# Fitting an antibody to a bacterial aldolase

The target, 2,4-dihydroxyhept-2-ene-1,7-dioic acid aldolase from Pseudomonadales: MLTSHADVTTPDGARYLKRLCNHFAHKLPVELSEDRGVLRFDFGTCYLHADAAALHLKAEAADGEALARLQQVVVSHLDRFAWKEGQLPVEWR

The starting antibody Fv: VH: QVQLQQSGPRLVRPSQTLSLTCAISGDSVSNSDFAWSWIRQSPSRGLEWLGRTLYKGTWLNYYAVSVKSRITVNPDTSRNQFTLQLNSVTPEDTALYYCARMGSVDDDYPIPDYWGQGTLVTVSS VL: QSALTQPASVSGSPGQSITISCTGTSSDPFVYDIISWYQQHPDKAPKVLLYDNSKRPSGVSSRFSGSKSGNTASLTISGLQAEDQADYHCSSFVSLDKFVFGGGTKLTVL

The site combines basic target residues (R15, R19, K27, R80, K84) with the rings of H23, H77 and W83, mostly on helices. Antibody residues are marked heavy or light and numbered sequentially along each chain; unmarked residues are the target's. All structures and binding outcomes here are computed predictions rather than measurements.

## Trial 1

Problem: Heavy Y109 in CDR-H3 grazes R19 and W83, while light I34 in CDR-L1 rests against H23. What does heavy Y109P/light I34P do?

Solution: It ranks worse, so the start remains the running best. No reliable pose emerges to show which proline is responsible.

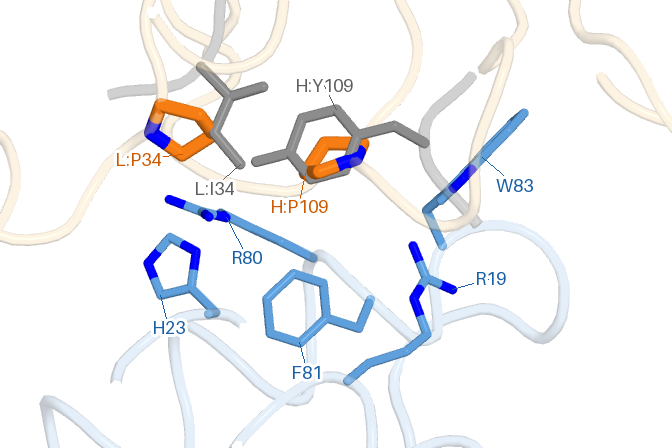
Heavy Y109P/light I34P near R19, H23 and W83, with old side chains gray, new ones orange and target residues blue. Here and below, any dashes link polar atoms that lie close in one sampled model; the description keeps to bonds found in a majority of the models.

## Trial 2

Problem: Heavy D108 in CDR-H3 forms a salt bridge with R15 and a backbone hydrogen bond to W83. How does heavy D108G fare?

Solution: Predicted binding is stronger, and the mutation is kept. The backbone bond survives, and heavy Y109 now meets R80. Glycine's flexibility may outweigh the lost charge.

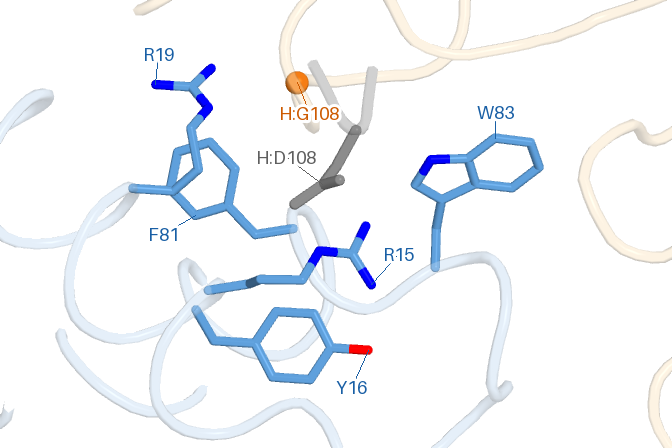
Heavy D108G near R15, R19 and W83.

## Trial 3

Problem: Heavy S32 in CDR-H1 only brushes K84. Does heavy S32T matter?

Solution: It ranks lower. Threonine still only brushes K84, but light K55 now approaches R19, possibly adding repulsion.

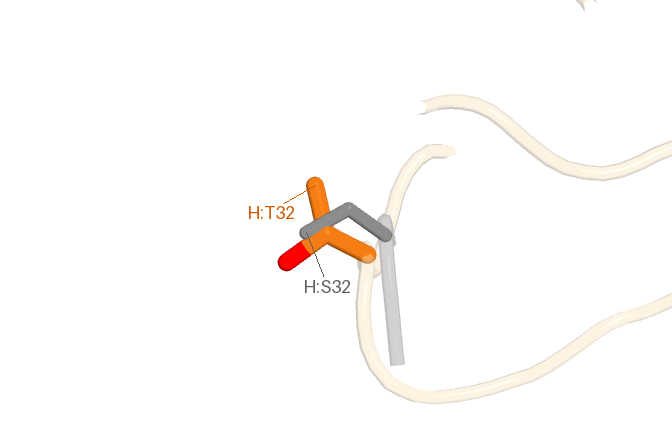
Heavy S32T, with no target residue close enough to draw.

## Trial 4

Problem: Heavy A35 in CDR-H1 lies against W83, and heavy D106 in CDR-H3 grazes R19. What follows from heavy A35Y/D106Q?

Solution: The pair ranks far worse, with no dependable pose. Tyrosine may crowd W83, though neither mutation is tested alone.

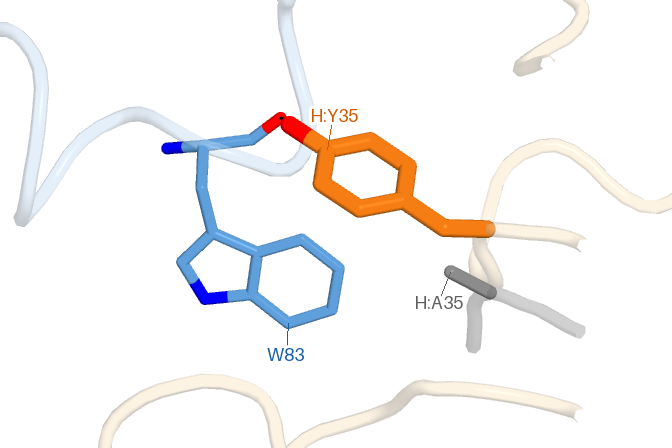
Heavy A35Y beside W83.

## Trial 5

Problem: Heavy Y109 now contacts R80 and F81. What about heavy Y109P alone?

Solution: Predicted binding is far weaker. The antibody sits differently and proline finds no lasting contact, suggesting that this version of the interface depends on the tyrosine.

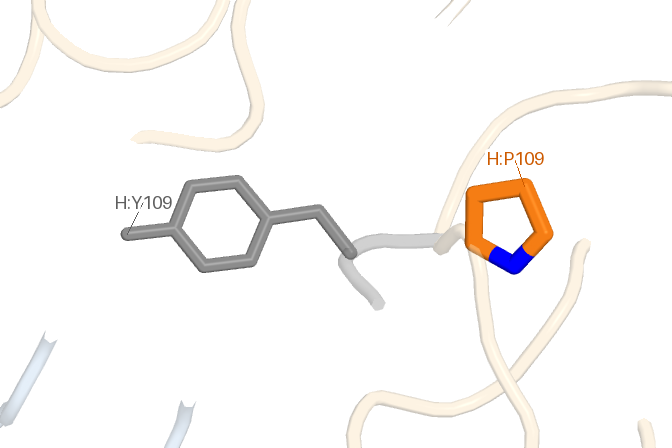
Heavy Y109P, with the old antibody laid onto the new pose and no target residue nearby.

## Trial 6

Problem: Heavy S104 in CDR-H3 skims W83. Light D33 in CDR-L1 hydrogen-bonds to H23 and pairs with K27. Where does heavy S104T/light D33N rank?

Solution: Far lower, without a reliable pose. Neutral asparagine cannot keep the salt bridge, a plausible cause, although threonine may contribute.

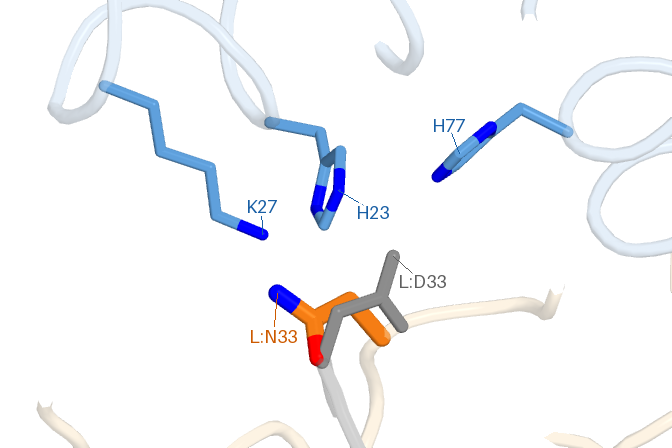
Light D33N, laid onto the earlier pose, near H23, K27 and H77.

## Trial 7

Problem: Heavy K56 in CDR-H2 touches E85, and light L96 in CDR-L3 touches W83, G86 and Q87. How does heavy K56E/light L96F compare?

Solution: It ranks far worse. Glutamate contacts K84 but lies near the like-charged D12, while phenylalanine loses W83. Either could hurt.

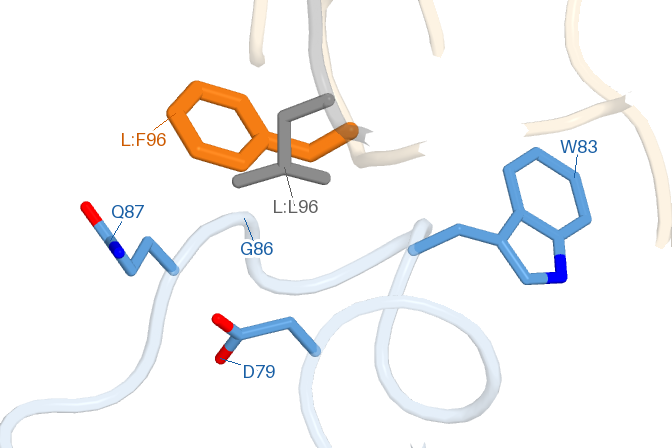
Light L96F near W83, G86 and Q87.

## Trial 8

Problem: Heavy D107 in CDR-H3 pairs with R15 and bonds through its backbone to R19. Light F93 in CDR-L3 lies against R80 and W83. What does heavy D107S/light F93W do?

Solution: It ranks higher and becomes the running best. Serine only grazes R19, tryptophan keeps phenylalanine's partners, and light D28 gains a salt bridge with R69. The larger ring may offset the lost R15 pairing.

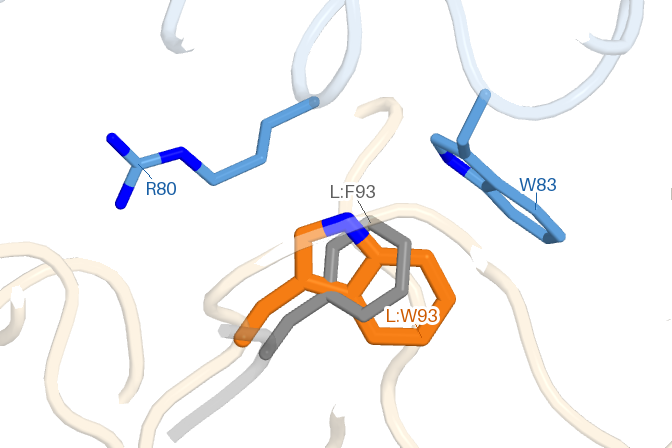
Light F93W beside R80 and W83.

## Trial 9

Problem: Light W93 contacts R80 and W83. What if light W93F restores the smaller ring?

Solution: Predicted binding is much weaker. The pose shifts, phenylalanine merely brushes R36, and light F30 loses F24 and F41. With serine at heavy 107, tryptophan appears to hold the pose.

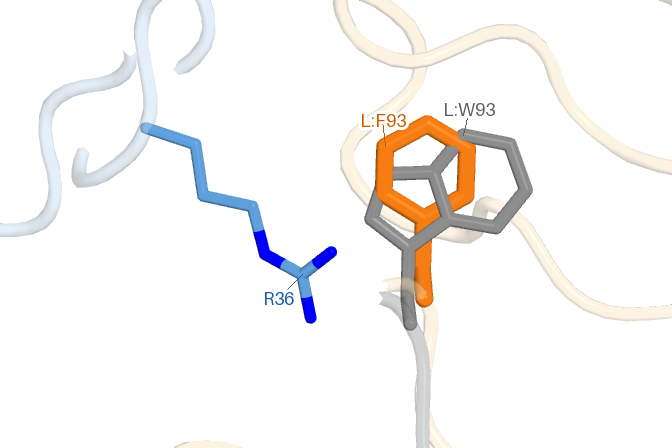
Light W93F near R36, with the old antibody laid onto the new pose.

## Trial 10

Problem: Heavy S32 grazes K84, and light W93 still meets R80 and W83. How does heavy S32T/light W93F fare?

Solution: It ranks far lower. In a different pose, threonine has no stable contact and phenylalanine just reaches R36, much as with light W93F alone.

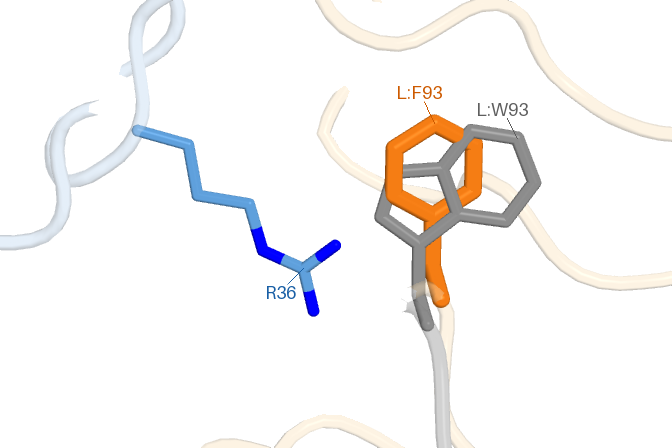
Light W93F and R36, with the old antibody superposed on the new pose.

## Trial 11

Problem: Heavy L54 in CDR-H2 leans on K84, and light L96 on W83 and Q87. What comes of heavy L54M/light L96I?

Solution: The variant ranks worse. Methionine adds W83, while isoleucine trades W83 for G86. Both replacements tried at light 96 lose W83, so leucine may fit best, though neither is isolated.

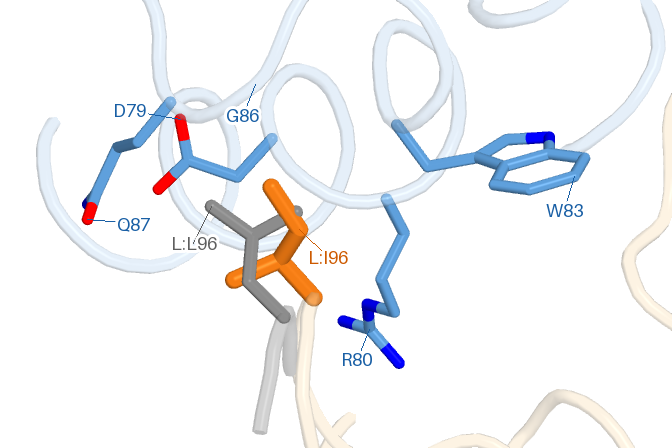
Light L96I near W83, G86 and Q87.

## Trial 12

Problem: Heavy S107 skims R19, and heavy Y109 contacts F81. Where does heavy S107D/Y109P rank?

Solution: Higher, and both mutations carry forward. Aspartate regains the R15 salt bridge, and proline nestles against R80 and F81. Only light W93 separates this design from trial 5, so tryptophan seems to help the interface accommodate proline.

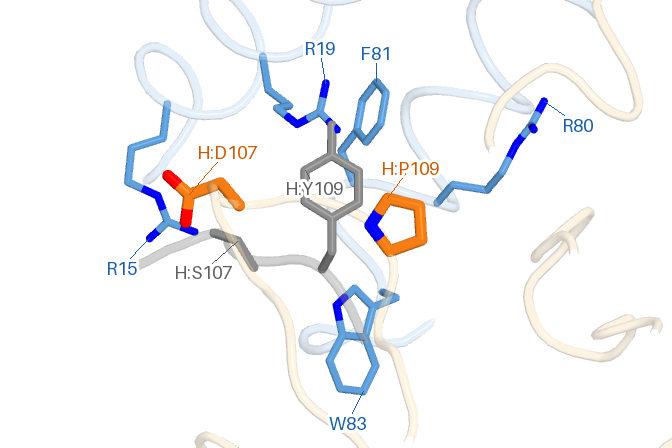
Heavy S107D/Y109P near R15, R19, R80 and F81.

## Trial 13

Problem: Heavy P110 in CDR-H3 rests on W83. What does heavy P110D do?

Solution: Predicted binding is far weaker, and the pose is uncertain. Aspartate probably suits an aromatic face poorly, and it lacks proline's backbone restraint.

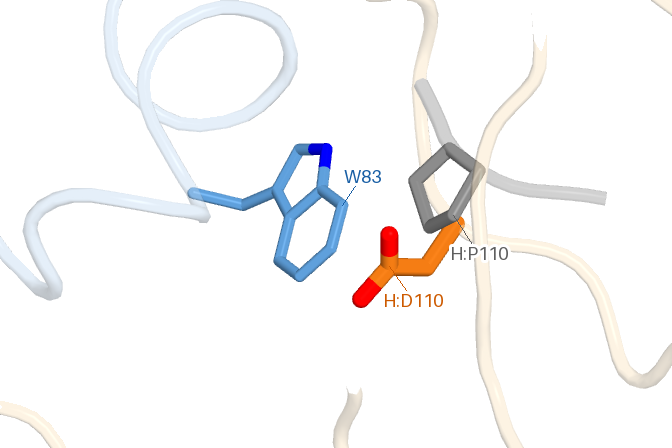
Heavy P110D beside W83.

## Trial 14

Problem: Heavy D33 in CDR-H1 pairs with K84, and heavy D107 with R15. How does heavy D33E/D107Y compare?

Solution: It ranks far worse. Neither new residue keeps hold of the target, and heavy P109 loses R80. Giving up two salt bridges is the likely cost.

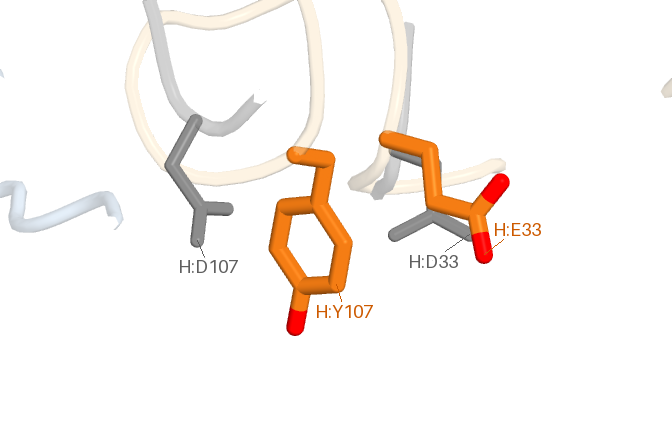
Heavy D33E/D107Y, with the old antibody laid onto the new pose and no target residue nearby.

## Trial 15

Problem: Heavy D107 pairs with R15, while light F30 in CDR-L1 sits among F24, F41, F43 and V73. What about heavy D107Y/light F30L?

Solution: The design ranks much lower and has no trustworthy pose. Losing the charge, the aromatic ring or both could explain it.

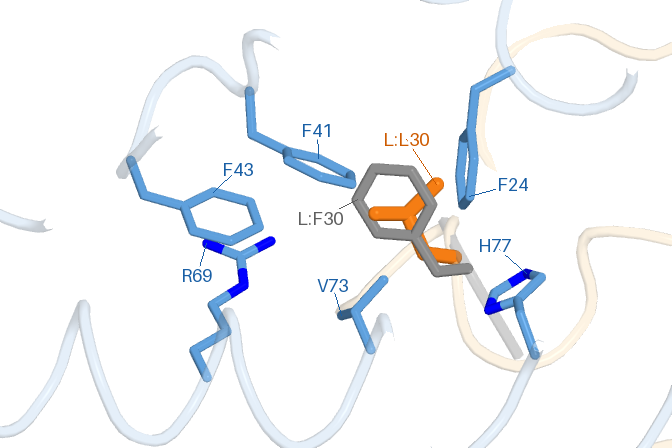
Light F30L among F24, F41, F43 and V73.

## Trial 16

Problem: The backbone of heavy G108 bonds to W83. Light D33 hydrogen-bonds to H23 and H77 and pairs with R80. What follows from heavy G108D/light D33N?

Solution: Far weaker predicted binding, with no reliable pose. The pair reverses trial 2 and neutralizes a well-connected acid, so both may contribute.

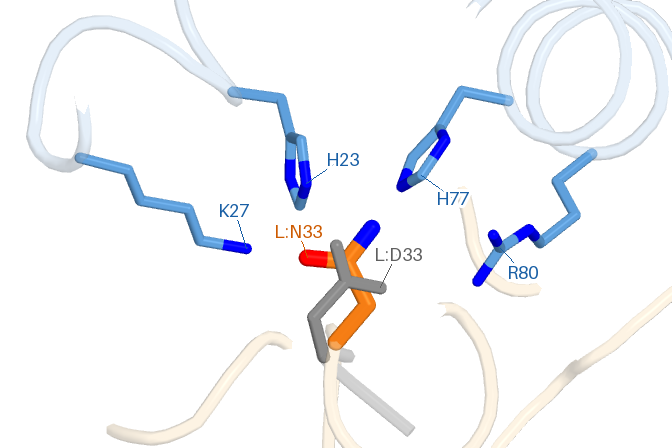
Light D33N, laid onto the earlier pose, near H23, K27, H77 and R80.

## Trial 17

Problem: Heavy S104 brushes W83, and light F30 contacts F24, F41, F43 and V73. How does heavy S104T/light F30V fare?

Solution: It ranks far worse. Threonine grazes K84, while valine keeps V73 but loses all three phenylalanines. Valine is probably too short, though threonine's share is unknown.

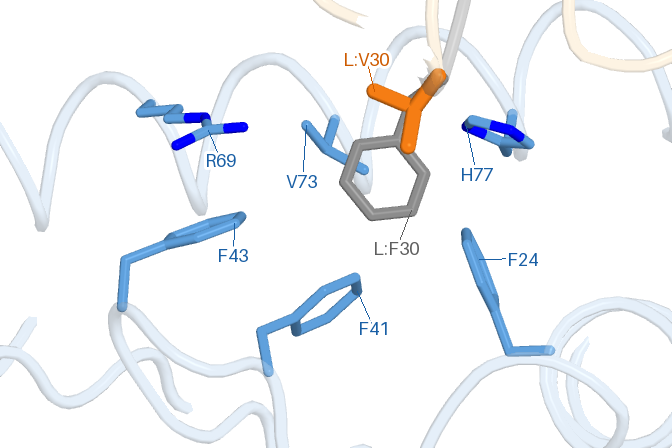
Light F30V near F24, F41, F43 and V73.

## Trial 18

Problem: Heavy S104 skims W83, and light W93 lies against R80. What does heavy S104L/light W93F do?

Solution: It ranks better and becomes the running best. Phenylalanine meets both R80 and W83, while leucine has no lasting target contact. Only heavy L104 separates this design from trial 5, so it matters, although its contacts do not explain why.

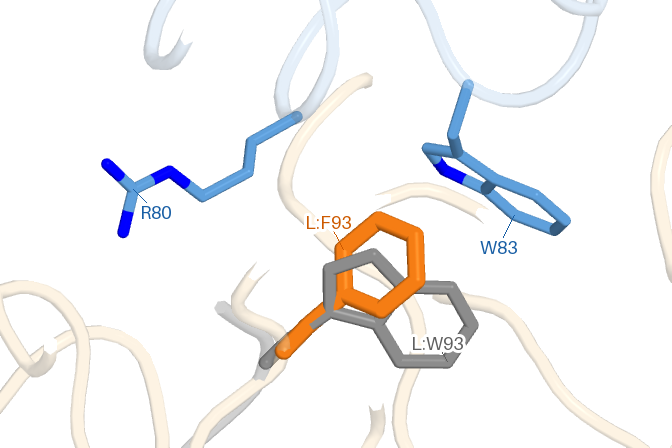
Light W93F beside R80 and W83.

## What the predictions favor

The overall best comes from trial 18 and ranks far higher than the start. It carries heavy S104L/D108G/Y109P with the original light chain: VH: QVQLQQSGPRLVRPSQTLSLTCAISGDSVSNSDFAWSWIRQSPSRGLEWLGRTLYKGTWLNYYAVSVKSRITVNPDTSRNQFTLQLNSVTPEDTALYYCARMGLVDDGPPIPDYWGQGTLVTVSS VL: QSALTQPASVSGSPGQSITISCTGTSSDPFVYDIISWYQQHPDKAPKVLLYDNSKRPSGVSSRFSGSKSGNTASLTISGLQAEDQADYHCSSFVSLDKFVFGGGTKLTVL

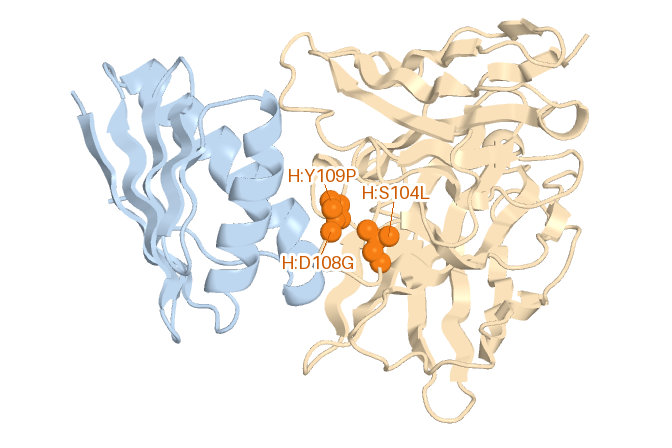
The final complex, with the target pale blue, the antibody pale orange and side chains that differ from the start as orange spheres.

The predictions favor covering two hydrophobic patches. Aromatic light F30 reaches into the F24, F41, F43 and V73 cluster. Nonpolar heavy A35, L54 and P110 join light F93 and L96 around W83. Nearby, aspartates answer the target's positive charges: heavy D107 at R15, light D33 at K27, light D28 at R69 and light D52 at R19.

In CDR-H3, glycine is preferred to aspartate at heavy 108. Heavy P109 against F81 ranks well only alongside light W93 or heavy L104, so these positions are best judged together.

The clearest single changes to avoid are an acid at heavy 110 and, less severely, threonine at heavy 32. Paired mutations also argue, less directly, against shrinking light F30, neutralizing light D33, replacing light L96, or putting tyrosine at heavy 35 or 107.